The binder covers a surface of mouse 5-hydroxyisourate hydrolase made of several β-strands and their adjoining loops. The target's C-terminal strand offers an edge for backbone pairing, flanked by aromatic side chains, leucines and histidines. In the starting design, a 78-residue minibinder, one strand runs along this edge while the second and third helices cover the neighboring surface.

Target sequence: MATESSPLTTHVLDTASGLPAQGLCLRLSRLEAPCQQWMELRTSYTNLDGRCPGLLTPSQIKPGTYKLFFDTERYWKERGQESFYPYVEVVFTITKETQKFHVPLLLSPWSYTTYRGS

Starting binder sequence: GEEELREELIEALERIYEKYESGEISANELLRDMIKAMVRYNAKLDGVDDVEIVKFVMKPLPDEEAVRIFRRALERAR

In silico complex, binder last:
């Protein structure tokens, strides 16, 4: 229910294993006026499918600038590997409460890739 | 389904490896193309058709390491 109507989704693939990245910590924040500071809205972990259901609900969405922080160094450290990149951040702007965003990530110890599409 | 998409990924990786073996691409280009194939795979799993890579970063690796990583990924996909 909530995930089917979720305005913000993600999908993370571990390109070193070719499998979904399970257990990756994500932190969602929104930029708040007047101090122009990030307010953390949610911390979540990717599931077996590399997804975070309910990352943002329709009742929580509002126009603004958001940030998804991916704690990739922690993910690799827990798997016995050093990551060249300490984290990944994707910043995006929601202008309408009806918008839906998909923020995918491909992740390895030596590379990361983000993309968009329809 | 997912099995069909995985088979498509395997075939793409095999074609990329042939280009590397023939000298058409370098070892690091082999890894770059592997990642791009995985982007297409991941996008298809989500029903995304018009893929635009927004950011791609990759640490250059020694040739031997790059090839080893590619071969491991292909083996695990099979």
């Amino acid at each position: 229910m909530a995930t089917e109507s979720s305005p913000l989704t993600t999908h993370v693939l571990d390109t070193a294993s070719g499998l979904p990245a399970q257990g990756l910590c994500l932190r969602l924040s929104r930029l708040e006026a007047p101090c122009q500071q990030w307010m953390e809205l949610r911390t979540s972990y990717t599931n077996l499918d590399g997804r975070c259901p309910g990352l943002l609900t329709p009742s929580q969405i509002k126009p603004g600038t958001y940030k998804l922080f991916f704690d990739t160094e922690r993910y690799w450290k827990e798997r016995g590997q050093e990551s060249f990149y300490p984290y990944v951040e994707v910043v995006f702007t929601i202008t309408k409460e009806t918008q839906k965003f998909h923020v995918p990530l491909l992740l390895s110890p030596w590379s990361y890739t983000t993309y968009r599409g329809s | 389904g997912e099995e069909e998409l995985r088979e498509e990924l395997i075939e793409a990786l095999e074609r990329i490896y042939e280009k590397y073996e023939s000298g058409e691409i370098s070892a690091n280009e082999l890894l770059r193309d592997m990642i791009k194939a995985m982007v297409r795979y991941n996008a298809k799993l989500d029903g995304v058709d018009d893929v635009e890579i927004v950011k791609f970063v990759m640490k250059p690796l020694p040739d031997e390491e790059a090839v080893r990583i590619f071969r491991r990924a292909l083996e695990r996909a099979r």

All structures and effects on binding described here are computed, and are plausible estimates rather than measurements. Each variant is made from the parent sequence, meaning the best design up to that point.

## Lys55→Glu

Binder Lys55, in the strand, rests against target Tyr112 and pairs its backbone with target Thr114. The Lys55→Glu variant is predicted to bind about as well as the parent sequence, which is retained. Glutamate keeps both contacts and adds a hydrogen bond to Tyr112, suggesting that a positive charge is unnecessary here.

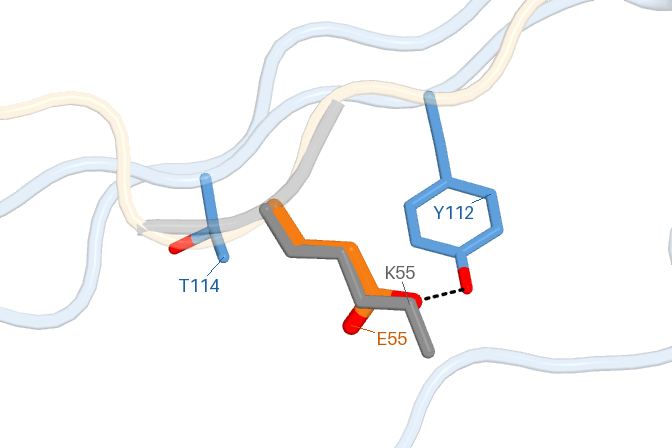
Binder Lys55→Glu beside target Tyr112 and Thr114, with the old side chain gray, the new one orange and target residues blue. In every panel, a dashed line is a polar contact in that particular model; only those that persist from model to model count as bonds in the text.

## Met38→Phe + Lys55→Glu

The same strand substitution is combined with one at binder Met38, which touches target Thr15 from the second helix. This variant is expected to keep the affinity of the parent sequence and is not carried forward. Phe38 also reaches target Leu13 and Gly18, but binder Asn42 loses contact with target Leu13 and Leu106, which may offset the gain.

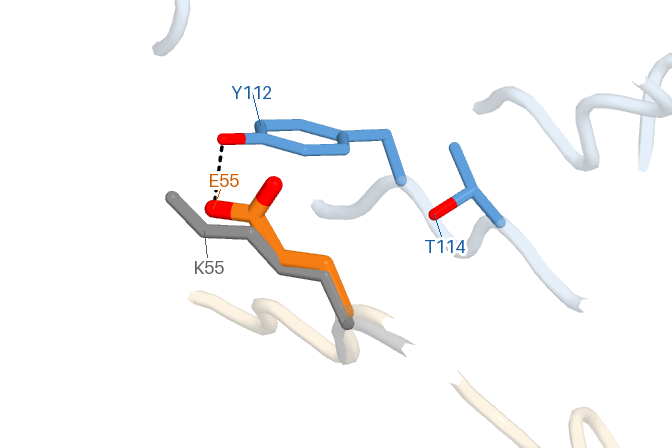
Binder Lys55→Glu with target Tyr112 and Thr114.

## Phe56→Met + Arg76→Ala

Binder Phe56, in the strand, contacts target Thr113, and binder Arg76, in the third helix, contacts target Ser17. With both substitutions, the binder is predicted to bind about equally well, so the parent sequence stands. Met56 preserves the Thr113 contact. Ala76 only grazes Ser17, although a new hydrogen bond from binder Arg72 to the target Ala16 backbone may compensate.

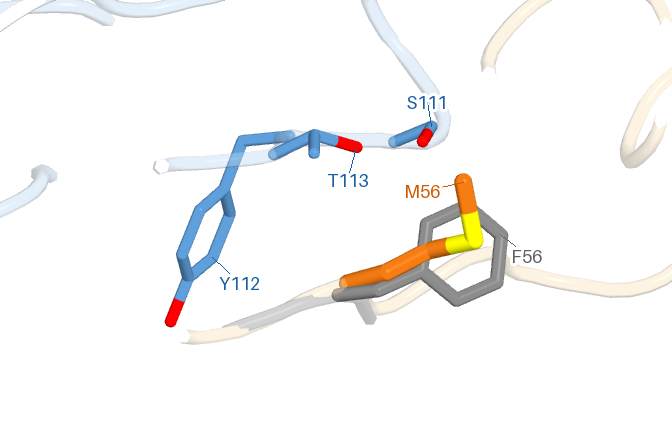
Binder Phe56→Met with target Ser111, Tyr112 and Thr113.

## Asn42→Tyr + Lys59→Leu

Binder Asn42, in the second helix, hydrogen-bonds to target His11 and Tyr115 and touches target Leu13 and Leu106. Binder Lys59, just past the strand, lies against target Phe84 and Trp110. Introducing both substitutions is predicted to lower binding, and neither is kept.

Leu59 preserves the lysine's contacts. Tyr42 retains Leu13 and bonds to the target Gly18 backbone, but gives up His11, Leu106 and Tyr115. Position 42 is thus the likelier cause, although the pair does not isolate it.

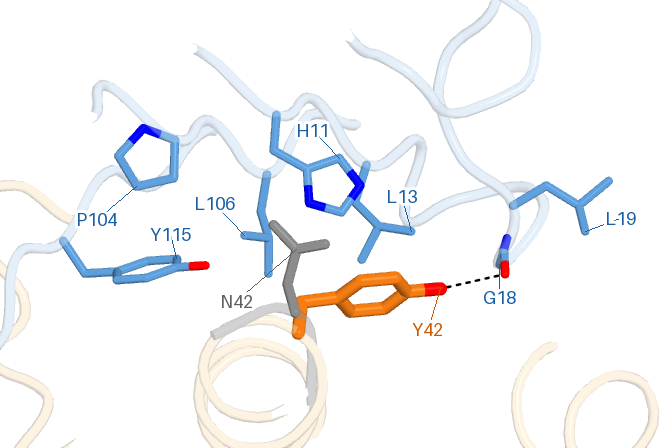
Binder Asn42→Tyr with target His11, Leu13, Gly18, Leu106 and Tyr115.

## Val57→Asn

Binder Val57, in the strand, sits against target Tyr85 and Tyr112. The Val57→Asn substitution leaves predicted affinity about the same and is not adopted. Asparagine keeps both neighbors and the backbone pairing with Tyr112, to which it adds a hydrogen bond. Any benefit may be cancelled at binder Asn42, which loses its bond to target His11 and its leucine contacts.

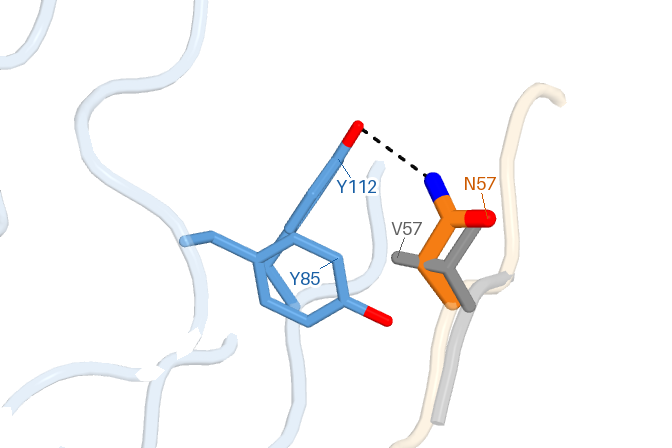
Binder Val57→Asn with target Tyr85 and Tyr112.

## Ile69→His

Binder Ile69, in the third helix, is among the side chains surrounding target Trp110. The modelled Ile69→His interface binds much as before, and the parent sequence is unchanged. Histidine also lies against the tryptophan, so a more polar ring appears able to stand in for the aliphatic side chain.

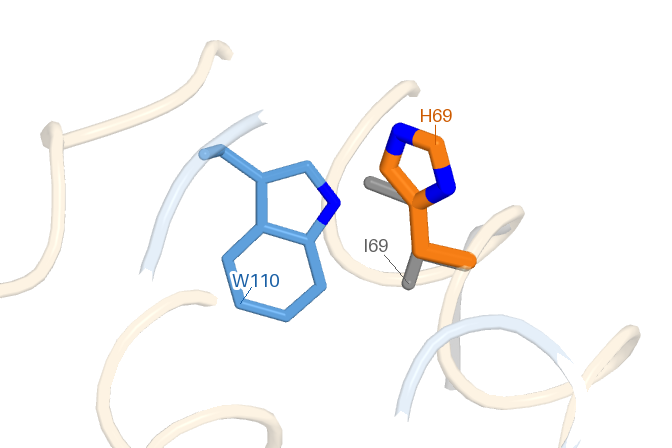
Binder Ile69→His with target Trp110.

## Asn42→Leu

Binder Asn42 bonds to target His11 and Tyr115 while sitting beside target Leu13 and Leu106. Set against the parent sequence, the Asn42→Leu variant is a stronger predicted binder, and it becomes the new parent sequence.

Leucine forfeits the hydrogen bonds but fits against His11 and Leu106. Burying an amide means stripping water from it, a cost its hydrogen bonds do not always repay. A nonpolar side chain of similar size probably suits this partly hydrophobic site better.

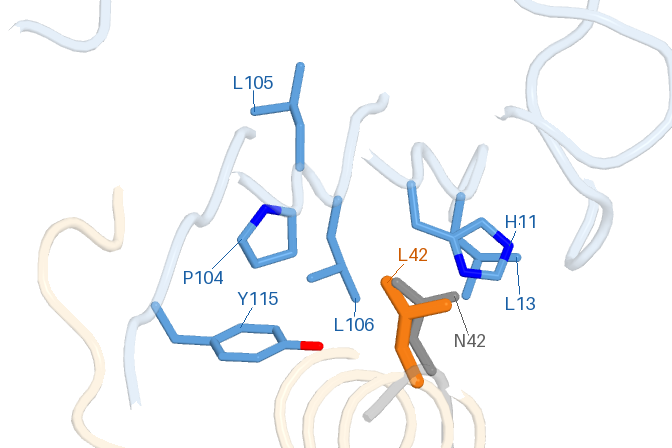
Binder Asn42→Leu with target His11, Leu13, Leu106 and Tyr115.

## Val54→Leu

Binder Val54 pairs its backbone with target Thr114 and contacts the target strand from Thr114 to Arg116. The Val54→Leu variant is expected to match the affinity of the parent sequence and is set aside. Leucine makes the same contacts, suggesting that the extra bulk fits but has little to add.

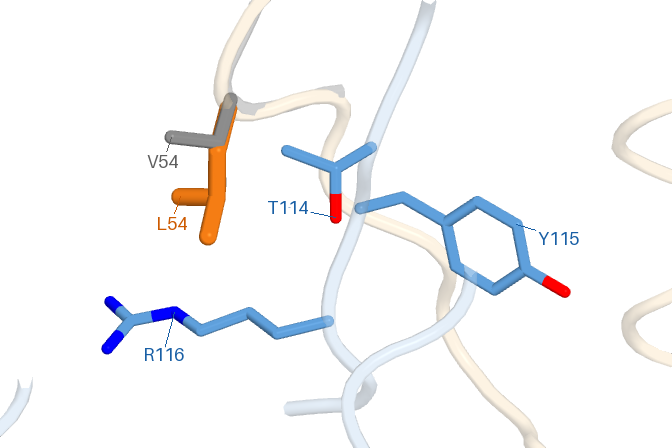
Binder Val54→Leu with target Thr114, Tyr115 and Arg116.

## Met34→Asn

In the current parent sequence, binder Met34 in the second helix only brushes target Thr15 and Trp110. If Met34→Asn is made, the binder is predicted to bind about equally well, so methionine stays. Asparagine has no persistent target contact, consistent with a peripheral position.

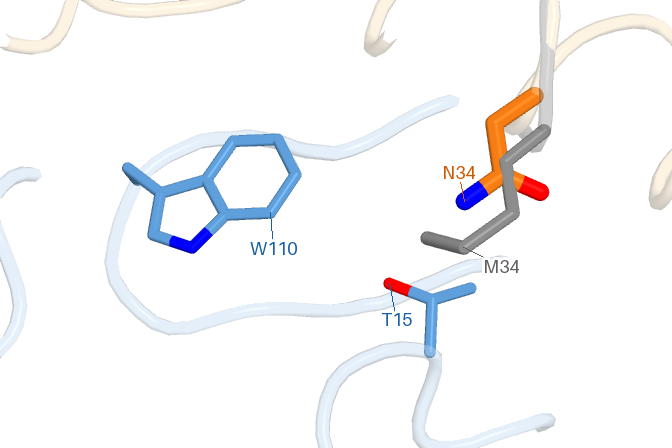
Binder Met34→Asn with target Thr15 and Trp110.

## Leu42→Trp

Binder Leu42 contacts target His11 and Leu106. Introducing Leu42→Trp is predicted to leave binding intact, and leucine is retained. Tryptophan loses Leu106 but spreads across target His11, Val12, Leu13 and Pro20 and bonds to the His11 backbone. Bulk alone is therefore unlikely to explain the earlier Tyr42 variant's result. Contact with His11, which leucine and tryptophan keep, may matter more.

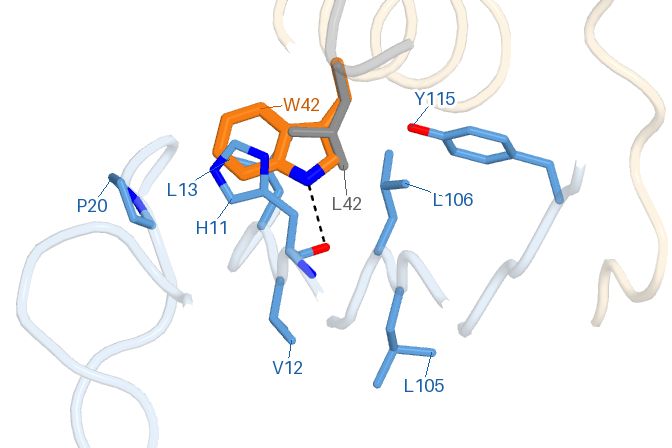
Binder Leu42→Trp with target His11, Val12, Leu13, Pro20 and Leu106.

## Met38→Phe + Lys55→Gln

Binder Met38 now touches target Leu13 and Thr15, while binder Lys55 rests on target Tyr112. The double substitution has little effect on computed affinity and is not kept. Phe38 adds contact with target Gly18, and Gln55 with target Thr114. Both preserve the existing contacts, which may be all these positions require.

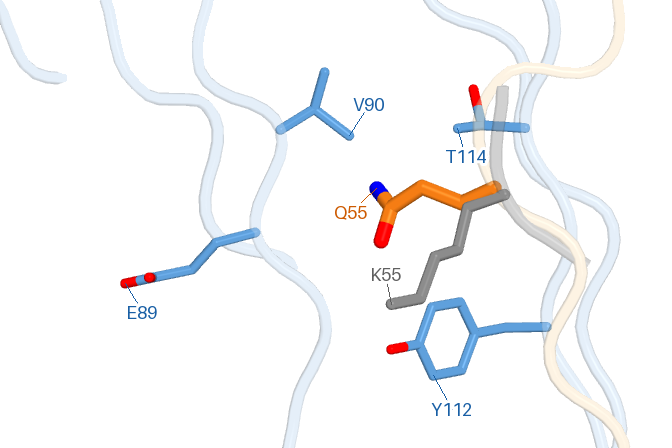
Binder Lys55→Gln with target Glu89, Val90, Tyr112 and Thr114.

## Lys55→His

Binder Lys55 combines contact with target Tyr112 and backbone pairing with target Thr114. For the Lys55→His variant, the interface is predicted to bind worse, so lysine stays. Histidine keeps the pairing but settles against Thr114 and leaves Tyr112, which glutamate and glutamine both retained. That loss is a plausible cause, though binder Arg76 also loses its packing against target Ser17.

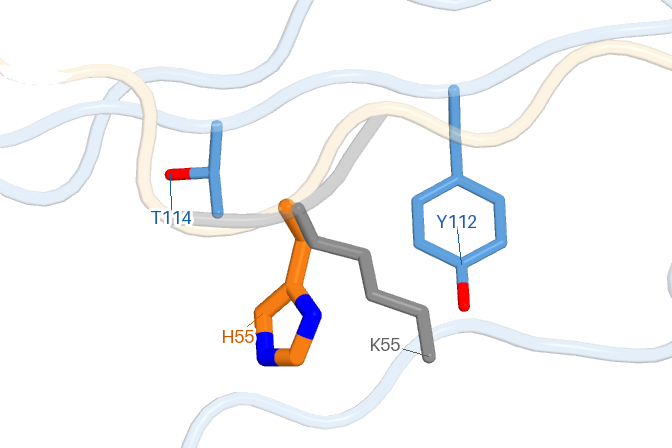
Binder Lys55→His with target Tyr112 and Thr114.

## Lys59→Met

Binder Lys59 lies against target Phe84 and Trp110 and shares a backbone hydrogen bond with the latter. The Lys59→Met variant is modelled as an equivalent binder and does not replace the parent sequence. Methionine loses the Trp110 packing but keeps Phe84 and the backbone bond, which appear sufficient. This tolerance of a nonpolar residue also points toward Tyr42 as the liability in Asn42→Tyr + Lys59→Leu.

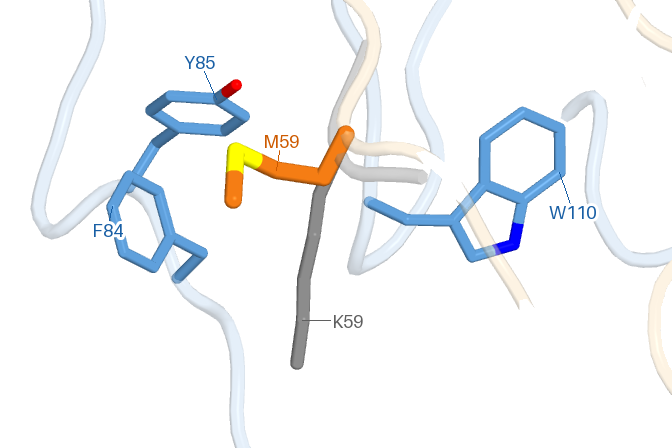
Binder Lys59→Met with target Phe84, Tyr85 and Trp110.

## Arg76→Gly

Binder Arg76 touches target Ser17 and, in this parent sequence, bonds to its backbone. The Arg76→Gly variant is predicted to gain a little affinity and is carried forward. Glycine only skims target Ser17 and Leu19, so the contacts do not explain the gain. Alanine here, combined with Phe56→Met, showed no predicted benefit.

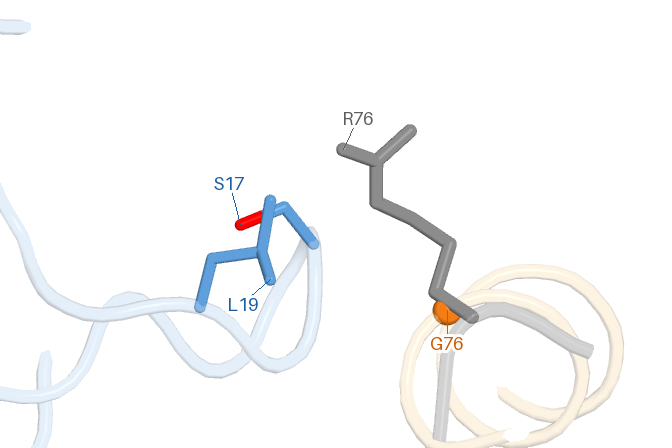
Binder Arg76→Gly with target Ser17 and Leu19.

## Asp50→Met

Binder Asp50, in the loop before the strand, hydrogen-bonds to the target's terminal Ser118. With Asp50→Met, the binder is expected to bind worse, and aspartate is kept. Methionine bonds to Ser118 only through its backbone, and binder Asp49 loses its own backbone bond there. Packing also lapses between binder Asp46 and target His102, and between binder Met38 and target Leu13. The short polar side chain may help hold this region in place.

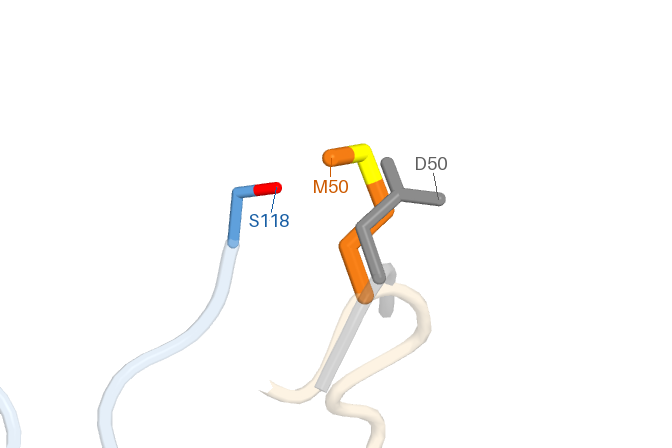
Binder Asp50→Met with target Ser118.

## Ala73→Ser + Ala77→Val

In the third helix, binder Ala73 makes marginal contact with target Thr15 and Ser17, and binder Ala77 has no consistent partner. Introducing both substitutions is predicted to raise binding, and the variant becomes the parent sequence.

Ser73 hydrogen-bonds to the backbone of target Thr15 and Gly18, while Val77 rests against Gly18. A small hydroxyl can satisfy exposed backbone groups in a loop, and glycine allows a nonpolar neighbor to approach closely. Either substitution, or both, could account for the gain.

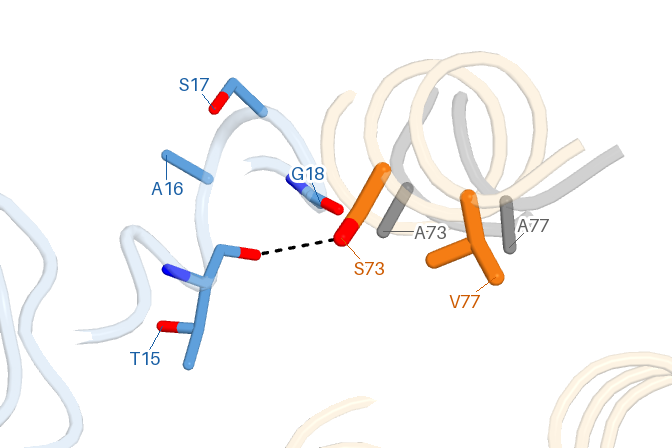
Binder Ala73→Ser + Ala77→Val with target Thr15, Ala16, Ser17 and Gly18.

## Lys55→Val

Binder Lys55 still contacts target Tyr112 and pairs with target Thr114. The Lys55→Val substitution preserves predicted affinity and is not adopted. Valine, a residue well suited to strands, keeps the pairing and touches both neighbors. Like the other tolerated replacements here, it maintains contact with Tyr112.

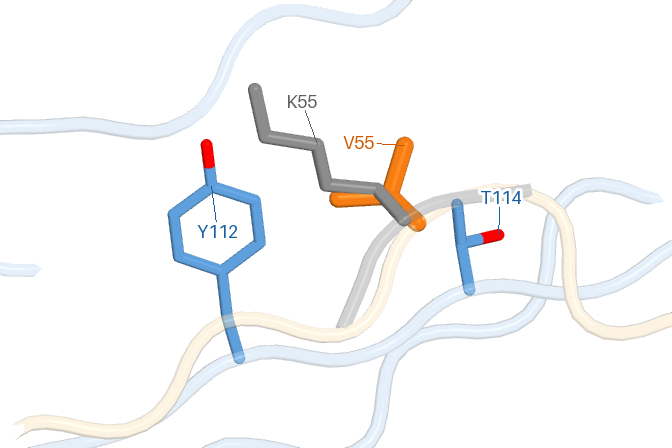
Binder Lys55→Val with target Tyr112 and Thr114.

## Leu31→Glu

Binder Leu31, in the second helix, leans on target Trp110. The Leu31→Glu interface is computed to bind about the same, leaving the parent sequence in place. Glutamate gives up the tryptophan and scarcely reaches target Ser111. The other binder residues around Trp110 probably make this contact dispensable.

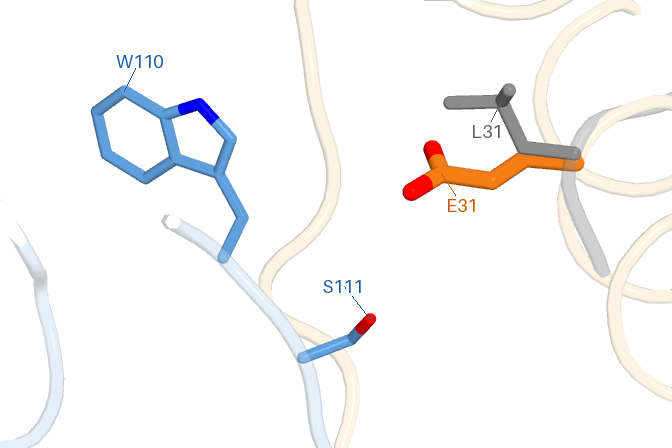
Binder Leu31→Glu with target Trp110 and Ser111.

## Resulting design

The best design carries Asn42→Leu + Ala73→Ser + Arg76→Gly + Ala77→Val. It is predicted to bind far better than the starting design, and its interface is modelled with confidence.

Final binder sequence: GEEELREELIEALERIYEKYESGEISANELLRDMIKAMVRYLAKLDGVDDVEIVKFVMKPLPDEEAVRIFRRSLEGVR

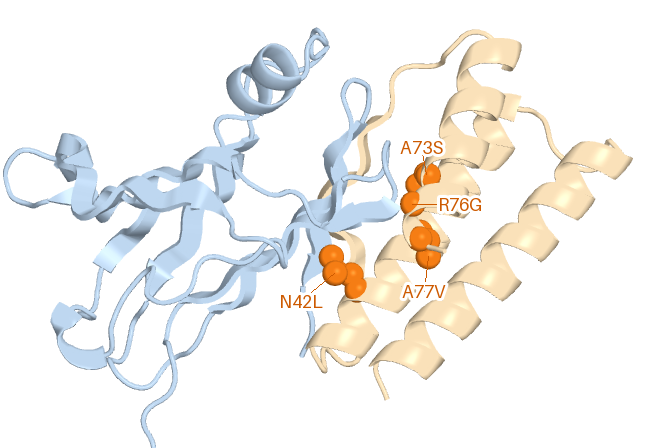
The final complex, with the target pale blue, the binder pale orange and side chains that differ from the start as orange spheres.

## What the predictions favor

The modelled interface rests on backbone pairing between binder residues 52 to 59 and target residues Trp110 to Arg116. Side chains at binder positions 54 to 57 and 59 tolerate some variation, but none of the replacements improves predicted binding. Binder Leu31, Ile35, Met58, Leu61 and Ile69 surround target Trp110, with room for a polar residue at 31 or 69. Binder Asp46 and Glu52 form salt bridges with target Arg51 and Arg116, respectively, although their importance is untested.

The predictions favor a hydrophobic side chain at binder position 42 that stays against target His11, with leucine and tryptophan serving about equally. Facing the target loop from Thr15 to Gly18, they favor a small hydroxyl at binder position 73 together with a compact nonpolar residue at 77, and slightly prefer glycine to arginine at 76. They argue against methionine in place of the polar binder Asp50, against a residue at 55 that leaves target Tyr112, as histidine does, and, less certainly, against tyrosine at 42.